Interface variants of a minibinder against 7,8-dihydroneopterin aldolase

The target is bacterial 7,8-dihydroneopterin aldolase, an enzyme of folate biosynthesis.

Target sequence: MTTDRILLADMVFQARHGVHAHEKTTDQRFEVDTELFLDLQPAGLEDDLARTLDYGRVYETVRTIVESTTFNLIEALAEAISHELLSDFPALEEVVVRVRKPQVQLGGPLAHAGVEIRRRRSGRPEIRG

Starting 64-residue binder: LDALLASIAERLRRDGVSEMRPALQELDAALRRAGVSRDEYYRYLSQFLRIMREARREERERQQ

This is the structural model for those sequences.
């Protein structure tokens, strides 16, 4: 398992995730980070774009999900992002997804609420037996 | 739901990818109303994302 990662940090979107009715009809700011774990040495040694991930495709996947779905929980949003990234990029071993709501209203001031999840490609194949 | 996805593909082709957000919002709402399994939800989401990427590629080619 590698600790090499690609980082897309502080991606900013307007979206409608939350449990309250006004959150489902009014855009709010959401900030997303993704850490994409895979062995980066082949791409680095060969200076070869084909040996790494298409960062533009990663960004577009994240943007489309964030801007166009409506989850009650940012945990569910982060889960959907991680699932799609692992599904769309077979070379990924693991992803970390962070989602922040800087405009969350919890009854008092705070910088944001947020979640961080980590998901690995290897599931539980032997448990099925 | 397959008919909805086909309609979305036609609408994105006709009206452009600027209609992507309303189209996915419609699909997302329909999937939630139908109560589909988690695996089905992700399957439709992935299909939509492929349709969207194809539509954007076609627009770029028409623009040069």
């Amino acid at each position: 398992m590698t600790t090499d990662r690609i980082l897309l940090a502080d991606m900013v979107f307007q979206a409608r995730h939350g449990v309250h009715a006004h959150e489902k009809t009014t855009d709010q700011r959401f900030e997303v980070d993704t850490e994409l774990f895979l062995d980066l040495q082949p791409a680095g040694l060969e200076d070869d774009l084909a040996r790494t991930l298409d960062y533009g495709r990663v960004y577009e996947t994240v943007r489309t999900i964030v801007e166009s779905t409506t989850f009650n929980l940012i945990e569910a949003l982060a889960e959907a992002i991680s699932h799609e990234l692992l599904s769309d990029f077979p070379a990924l071993e693991e992803v970390v997804v962070r989602v922040r709501k800087p405009q969350v209203q919890l009854g008092g001031p705070l910088a944001h609420a947020g979640v961080e999840i980590r998901r690995r490609r290897s599931g539980r194949p032997e448990i099925r037996g | 739901l397959d008919a909805l996805l086909a309609s979305i593909a036609e609408r994105l082709r006709r009206d452009g990818v600027s209609e992507m957000r309303p189209a996915l919002q419609e699909l997302d709402a329909a999937l939630r109303r139908a109560g589909v399994s988690r695996d089905e939800y992700y399957r439709y989401l992935s299909q939509f994302l492929r349709i969207m990427r194809e539509a954007r590629r076609e627009e770029r080619e028409r623009q040069q």

The site on the target spans two helical stretches, E60 to S68 and E79 to E84, and the loop residues T69, T70 and F71, with R16 and D27 nearby. The binder meets it with helices 2 and 3. All structures and effects described here are computed, and none is measured by experiment. Each step edits the parent sequence, meaning the best design so far, and is judged against it.

1. Y41N, Y42V and R56E alter helix 3, where Y41 rests on target F71, Y42 lies against target A80 and H83, and R56 forms a salt bridge with target E60. Their predicted effect on binding is negative. The variant cannot be placed reliably on the target. Losing two aromatic rings and bringing a carboxylate near target E60 may both contribute.

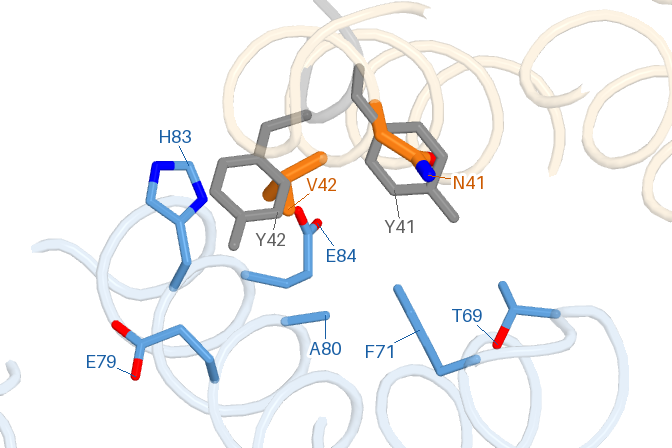
Y42V and Y41N near target F71, A80 and H83, with old side chains in gray, new ones in orange and target residues in blue. Each close-up shows one of several predicted models, with close polar atoms joined by dashes; the text goes by what most predictions agree on, which may be fewer bonds.

2. L49A shortens a helix 3 leucine that sits against target T64, I65 and E84. This variant is predicted to be a weaker binder than the parent sequence. No dependable pose emerges, and alanine is probably too small to cover this patch.

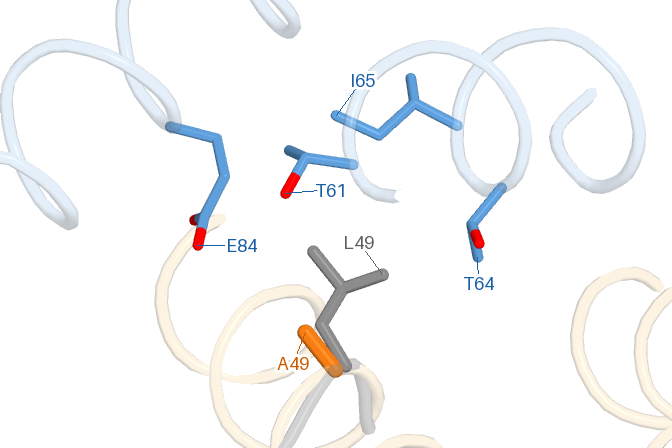
L49A, laid onto the earlier pose, beside target T64, I65 and E84.

3. Q25E, M52V and R56L replace residues that touch the target at S68, at E60 and T64, and at E60, respectively. Next to the parent sequence, the variant is expected to bind worse. Its placement is uncertain. Leucine cannot keep the salt bridge to target E60, a plausible cost, though the three effects cannot be separated.

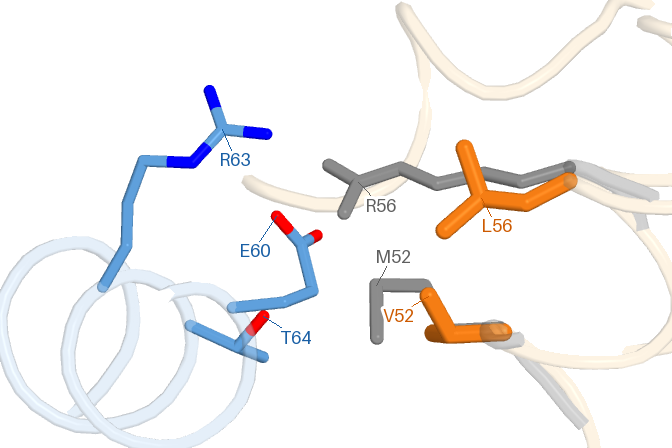
M52V and R56L, laid onto the earlier pose, with target E60, R63 and T64.

4. R21K and L24I alter helix 2. R21 pairs with target D27 and hydrogen-bonds to the target backbone at E67, while L24 contacts target T64, S68 and T69. The edits are computed to be unfavorable. No clear binding mode results, which suggests that preserving charge and hydrophobicity is insufficient when shape changes.

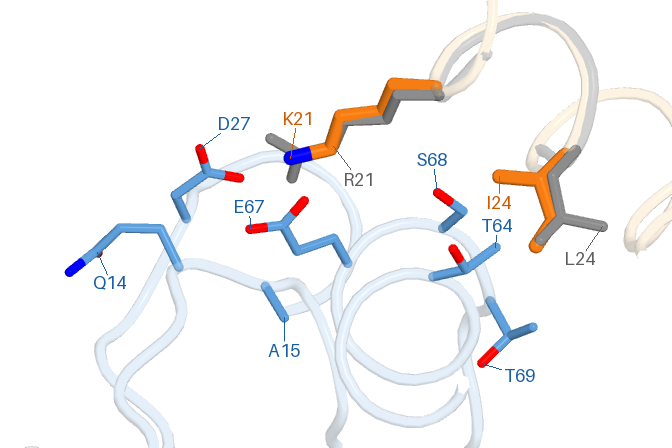
R21K and L24I, laid onto the earlier pose, near target D27, E67, S68 and T69.

5. M20Y replaces a helix 2 methionine that only grazes target T64. In predicted binding, the edit makes the binder superior to the parent sequence, and it is carried forward. Y20 settles against target T64, and this fuller contact may explain the gain. Binder R21 now leans on target E67, giving up both its salt bridge with target D27 and its proximity to the like-charged target R16.

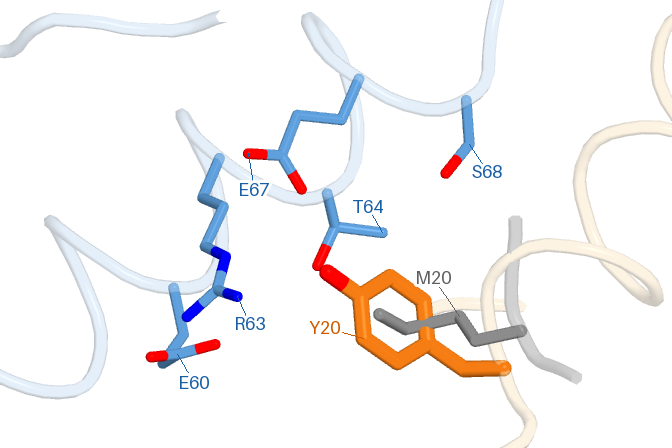
M20Y beside target T64, E67 and S68.

6. L49Y puts an aromatic ring in place of the leucine touching target T64, I65 and E84. The modelled effect on binding is strongly negative. The variant has no trustworthy pose. With this parent's neighboring residues and orientation, there may be too little room for tyrosine.

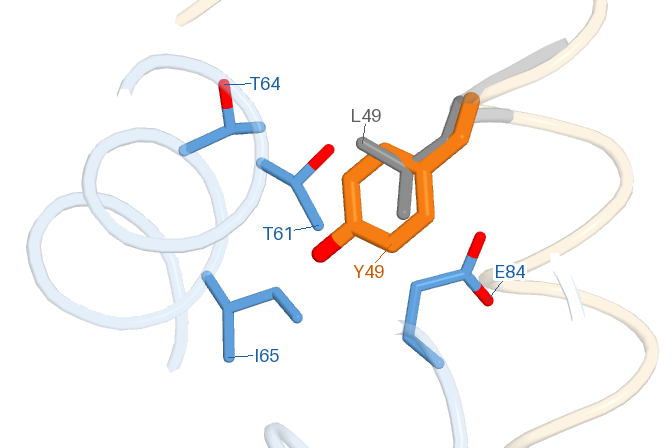
L49Y, laid onto the earlier pose, with target T64, I65 and E84.

7. R21H and R53K replace arginines that form salt bridges with target E67 and D88, respectively. The variant is predicted to be a much weaker binder than the parent sequence. Its contacts cannot be assigned. Histidine is shorter and mostly neutral, and lysine offers fewer hydrogen bonds than arginine, so either pairing could suffer.

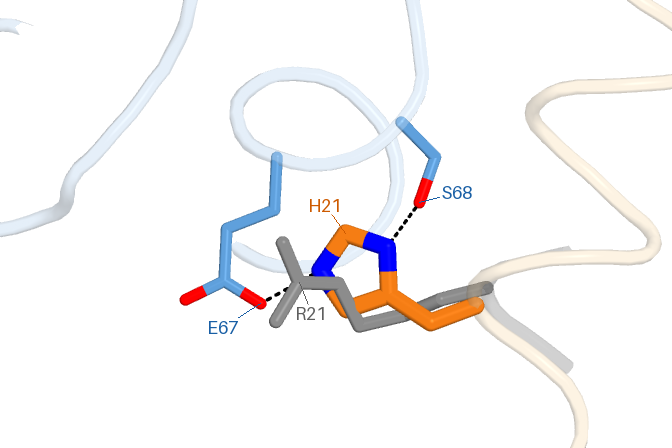
R21H near target E67 and S68.

8. L24F and R56W replace a leucine lying on target T64 and S68 and an arginine that now just brushes target E60. Next to the parent sequence, the variant is predicted to bind better, and both edits are kept. The binder shifts: F24 covers target T69, T70 and F71, W56 hydrogen-bonds to target S68, and Y20 moves from target T64 to E67 and S68. A broad ring may suit the loop, although neither edit is tested alone.

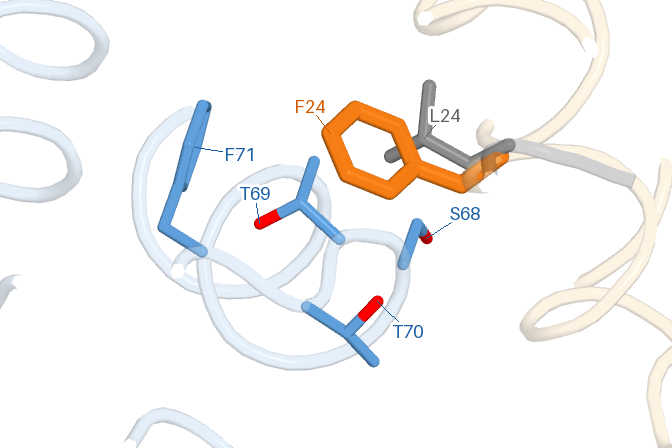
L24F, with the old binder laid onto the new pose, beside target T69, T70 and F71.

9. R21E, F24I and L49M span both helices. R21 touches target R16 and T70, F24 covers the target loop, and L49 meets target T64, I65 and E84. The combination is computed to be highly unfavorable. No reliable complex is obtained. Glutamate might be expected to complement target R16, but any such benefit seems outweighed, perhaps by disrupted packing.

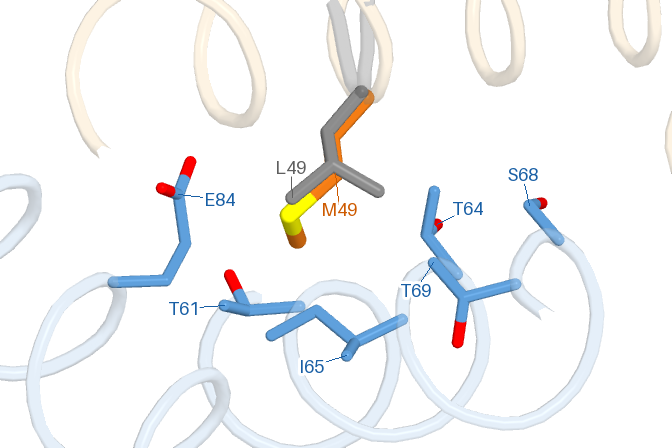
L49M, laid onto the earlier pose, near target T64, I65 and E84.

10. F24L removes the ring from target T69, T70 and F71, while F48Y adds a hydroxyl to a ring resting on target S68. In predicted binding, the pair makes the binder far inferior to the parent sequence. The pose shifts, Y48 gains a hydrogen bond to the target backbone at S68, and L24 retains only target T69. Reduced loop coverage is a likely cause, though F48Y may share responsibility.

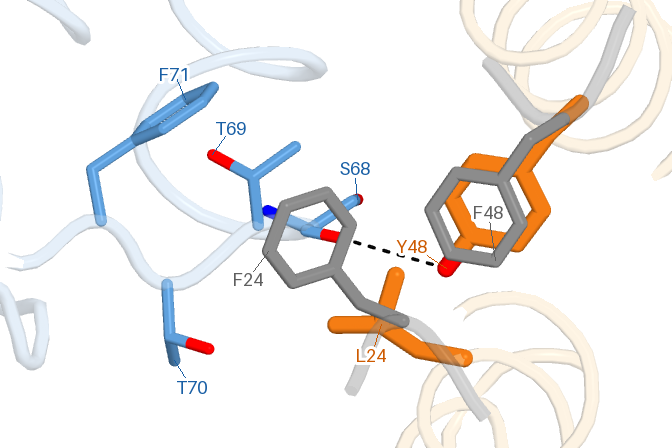
F24L and F48Y with target S68, T69, T70 and F71.

11. L49Y, M52V and W56R alter helix 3, where L49 contacts target T64, I65 and E84, and both M52 and W56 meet target S68. The predicted effect on binding is positive, and all three are carried forward. Y49 lies against target I65 and E84, and V52 against target T64 and S68. R56 forms a salt bridge with target E67, despite the nearby target R63. The smaller valine or the pose adopted in step 8 may accommodate the tyrosine that fares so poorly in step 6.

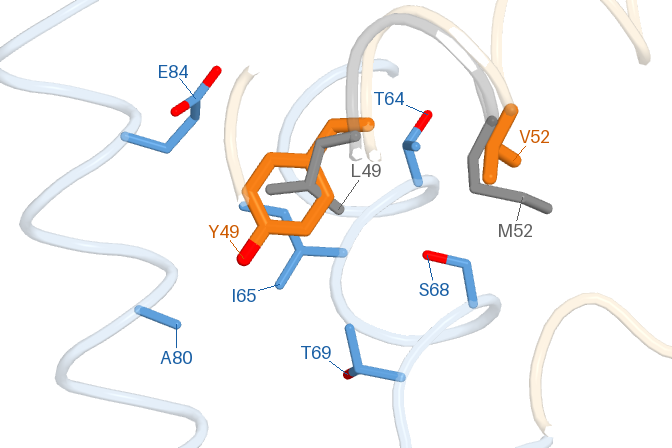
L49Y and M52V near target T64, I65, S68 and E84.

12. Y41K replaces a tyrosine in marginal contact with target F71, and Y49F removes the hydroxyl from the ring on target I65 and E84. The variant is about the same as the parent sequence in predicted binding and is not retained. K41 makes no lasting contact, while F49 touches target T64, I65, T69 and E84. Unless the effects cancel, neither the ring at binder position 41 nor the hydroxyl at 49 appears important.

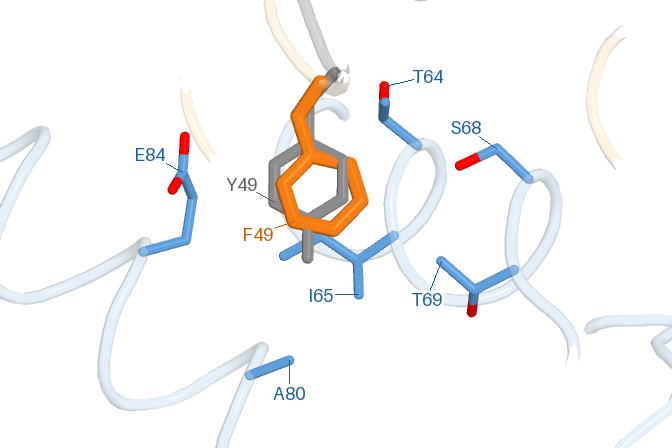
Y49F beside target T64, I65, T69 and E84.

13. Y49L restores leucine where tyrosine contacts target I65 and E84. Next to the parent sequence, this variant is expected to bind worse. L49 still reaches both residues and adds target T64, but binder F48 loses its contact with target S68. This single edit suggests that a ring now fills the space better and may support neighboring packing.

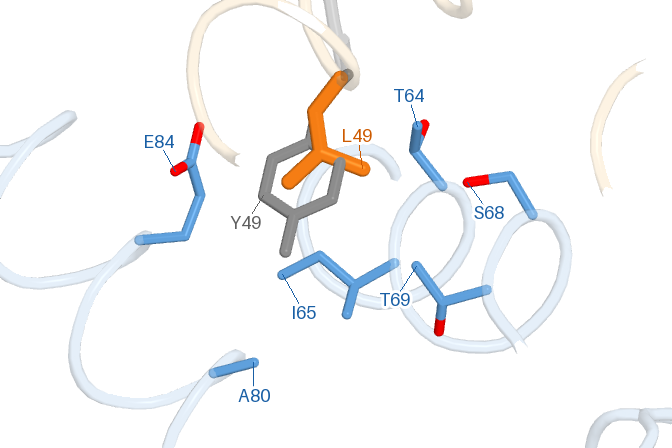
Y49L with target T64, I65, S68 and E84.

14. F48R and R53L replace a ring on target S68 and an arginine that skims target T61, T64 and D88. The pair is computed to be very unfavorable. The binder's position is unresolved. Burying a charge at position 48 could be costly, as could removing the positive charge near target D88.

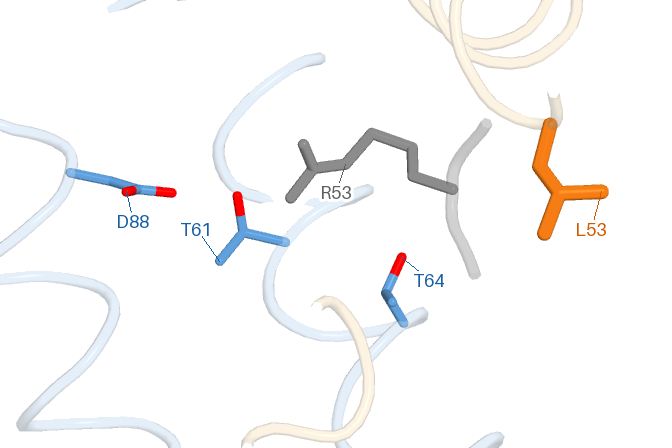
R53L, laid onto the earlier pose, near target T61, T64 and D88.

15. Y42W, S46A and Y49F alter helix 3. Y42 rests on target A80 and H83, S46 hydrogen-bonds to target E84, and Y49 touches target I65 and E84. In modelled binding, the edits make the binder inferior to the parent sequence. W42 extends to target E79 and F49 to target T64 and T69, but A46 scarcely reaches target E84. Since Y49F appears tolerated in step 12, the lost hydrogen bond or the bulky tryptophan is the likelier cause.

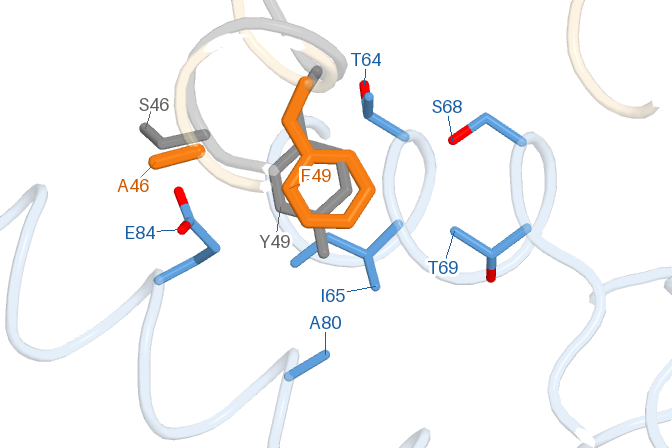
Y49F and S46A beside target I65, A80 and E84.

16. Y20Q exchanges a ring lying on target S68 for a flexible amide. The predicted effect on binding is positive, and the edit is kept. Q20 preserves that contact and hydrogen-bonds to the target backbone at E67, while binder Y49 and R56 both gain contact with target T64. Glutamine probably suits the exposed backbone at the end of this target helix.

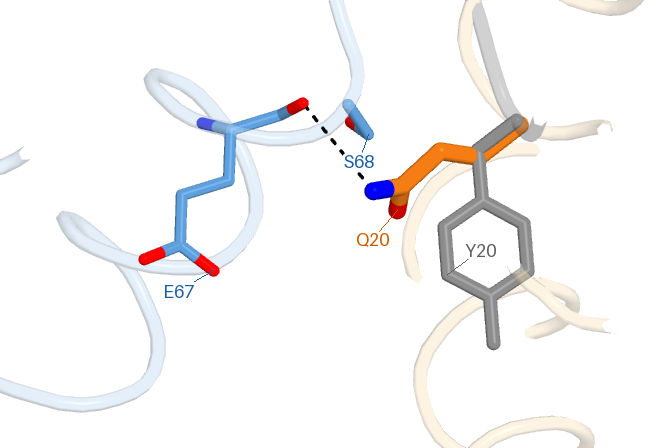
Y20Q with target E67 and S68.

The best design is that of step 16, which carries M20Q, L24F, L49Y and M52V. It is predicted to bind far better than the starting design, and its interface is modelled with confidence.

Final sequence: LDALLASIAERLRRDGVSEQRPAFQELDAALRRAGVSRDEYYRYLSQFYRIVREARREERERQQ

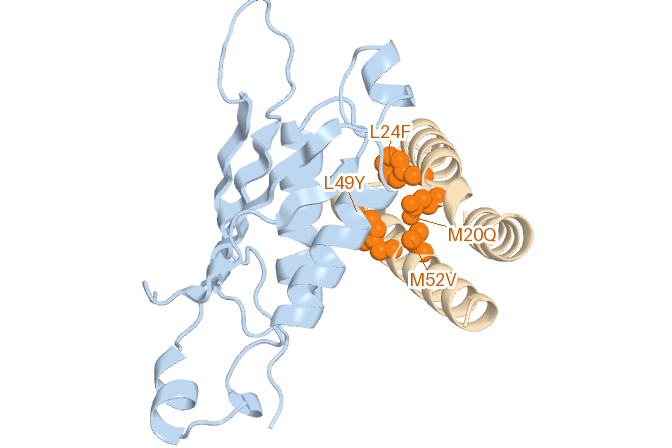
The final complex, with the target in pale blue, the binder in pale orange and side chains that differ from the start as orange spheres.

On binder helix 2, the predictions favor phenylalanine at 24 to cover target T69 to F71, and glutamine at 20 to bond with the target backbone at E67. They also favor keeping R21, which reaches that same backbone and target D27, although its replacements are only tested alongside other edits.

On helix 3, they favor F48 against target S68 and an aromatic residue at 49 over target T64, I65 and E84, accompanied by the compact V52. Binder Y42 covers target A80 and H83, S46 hydrogen-bonds to target E84, and R56 pairs with target E60 and E67. Binder position 41 appears tolerant.

The predictions argue against alanine at 49 and against combinations that put an aliphatic residue in place of F24, replace R21 or F48, or remove the hydroxyl of S46. These preferences depend on context: tyrosine at 49 is strongly disfavored in an early parent sequence, yet preferred to leucine once the pose and neighboring side chains have changed.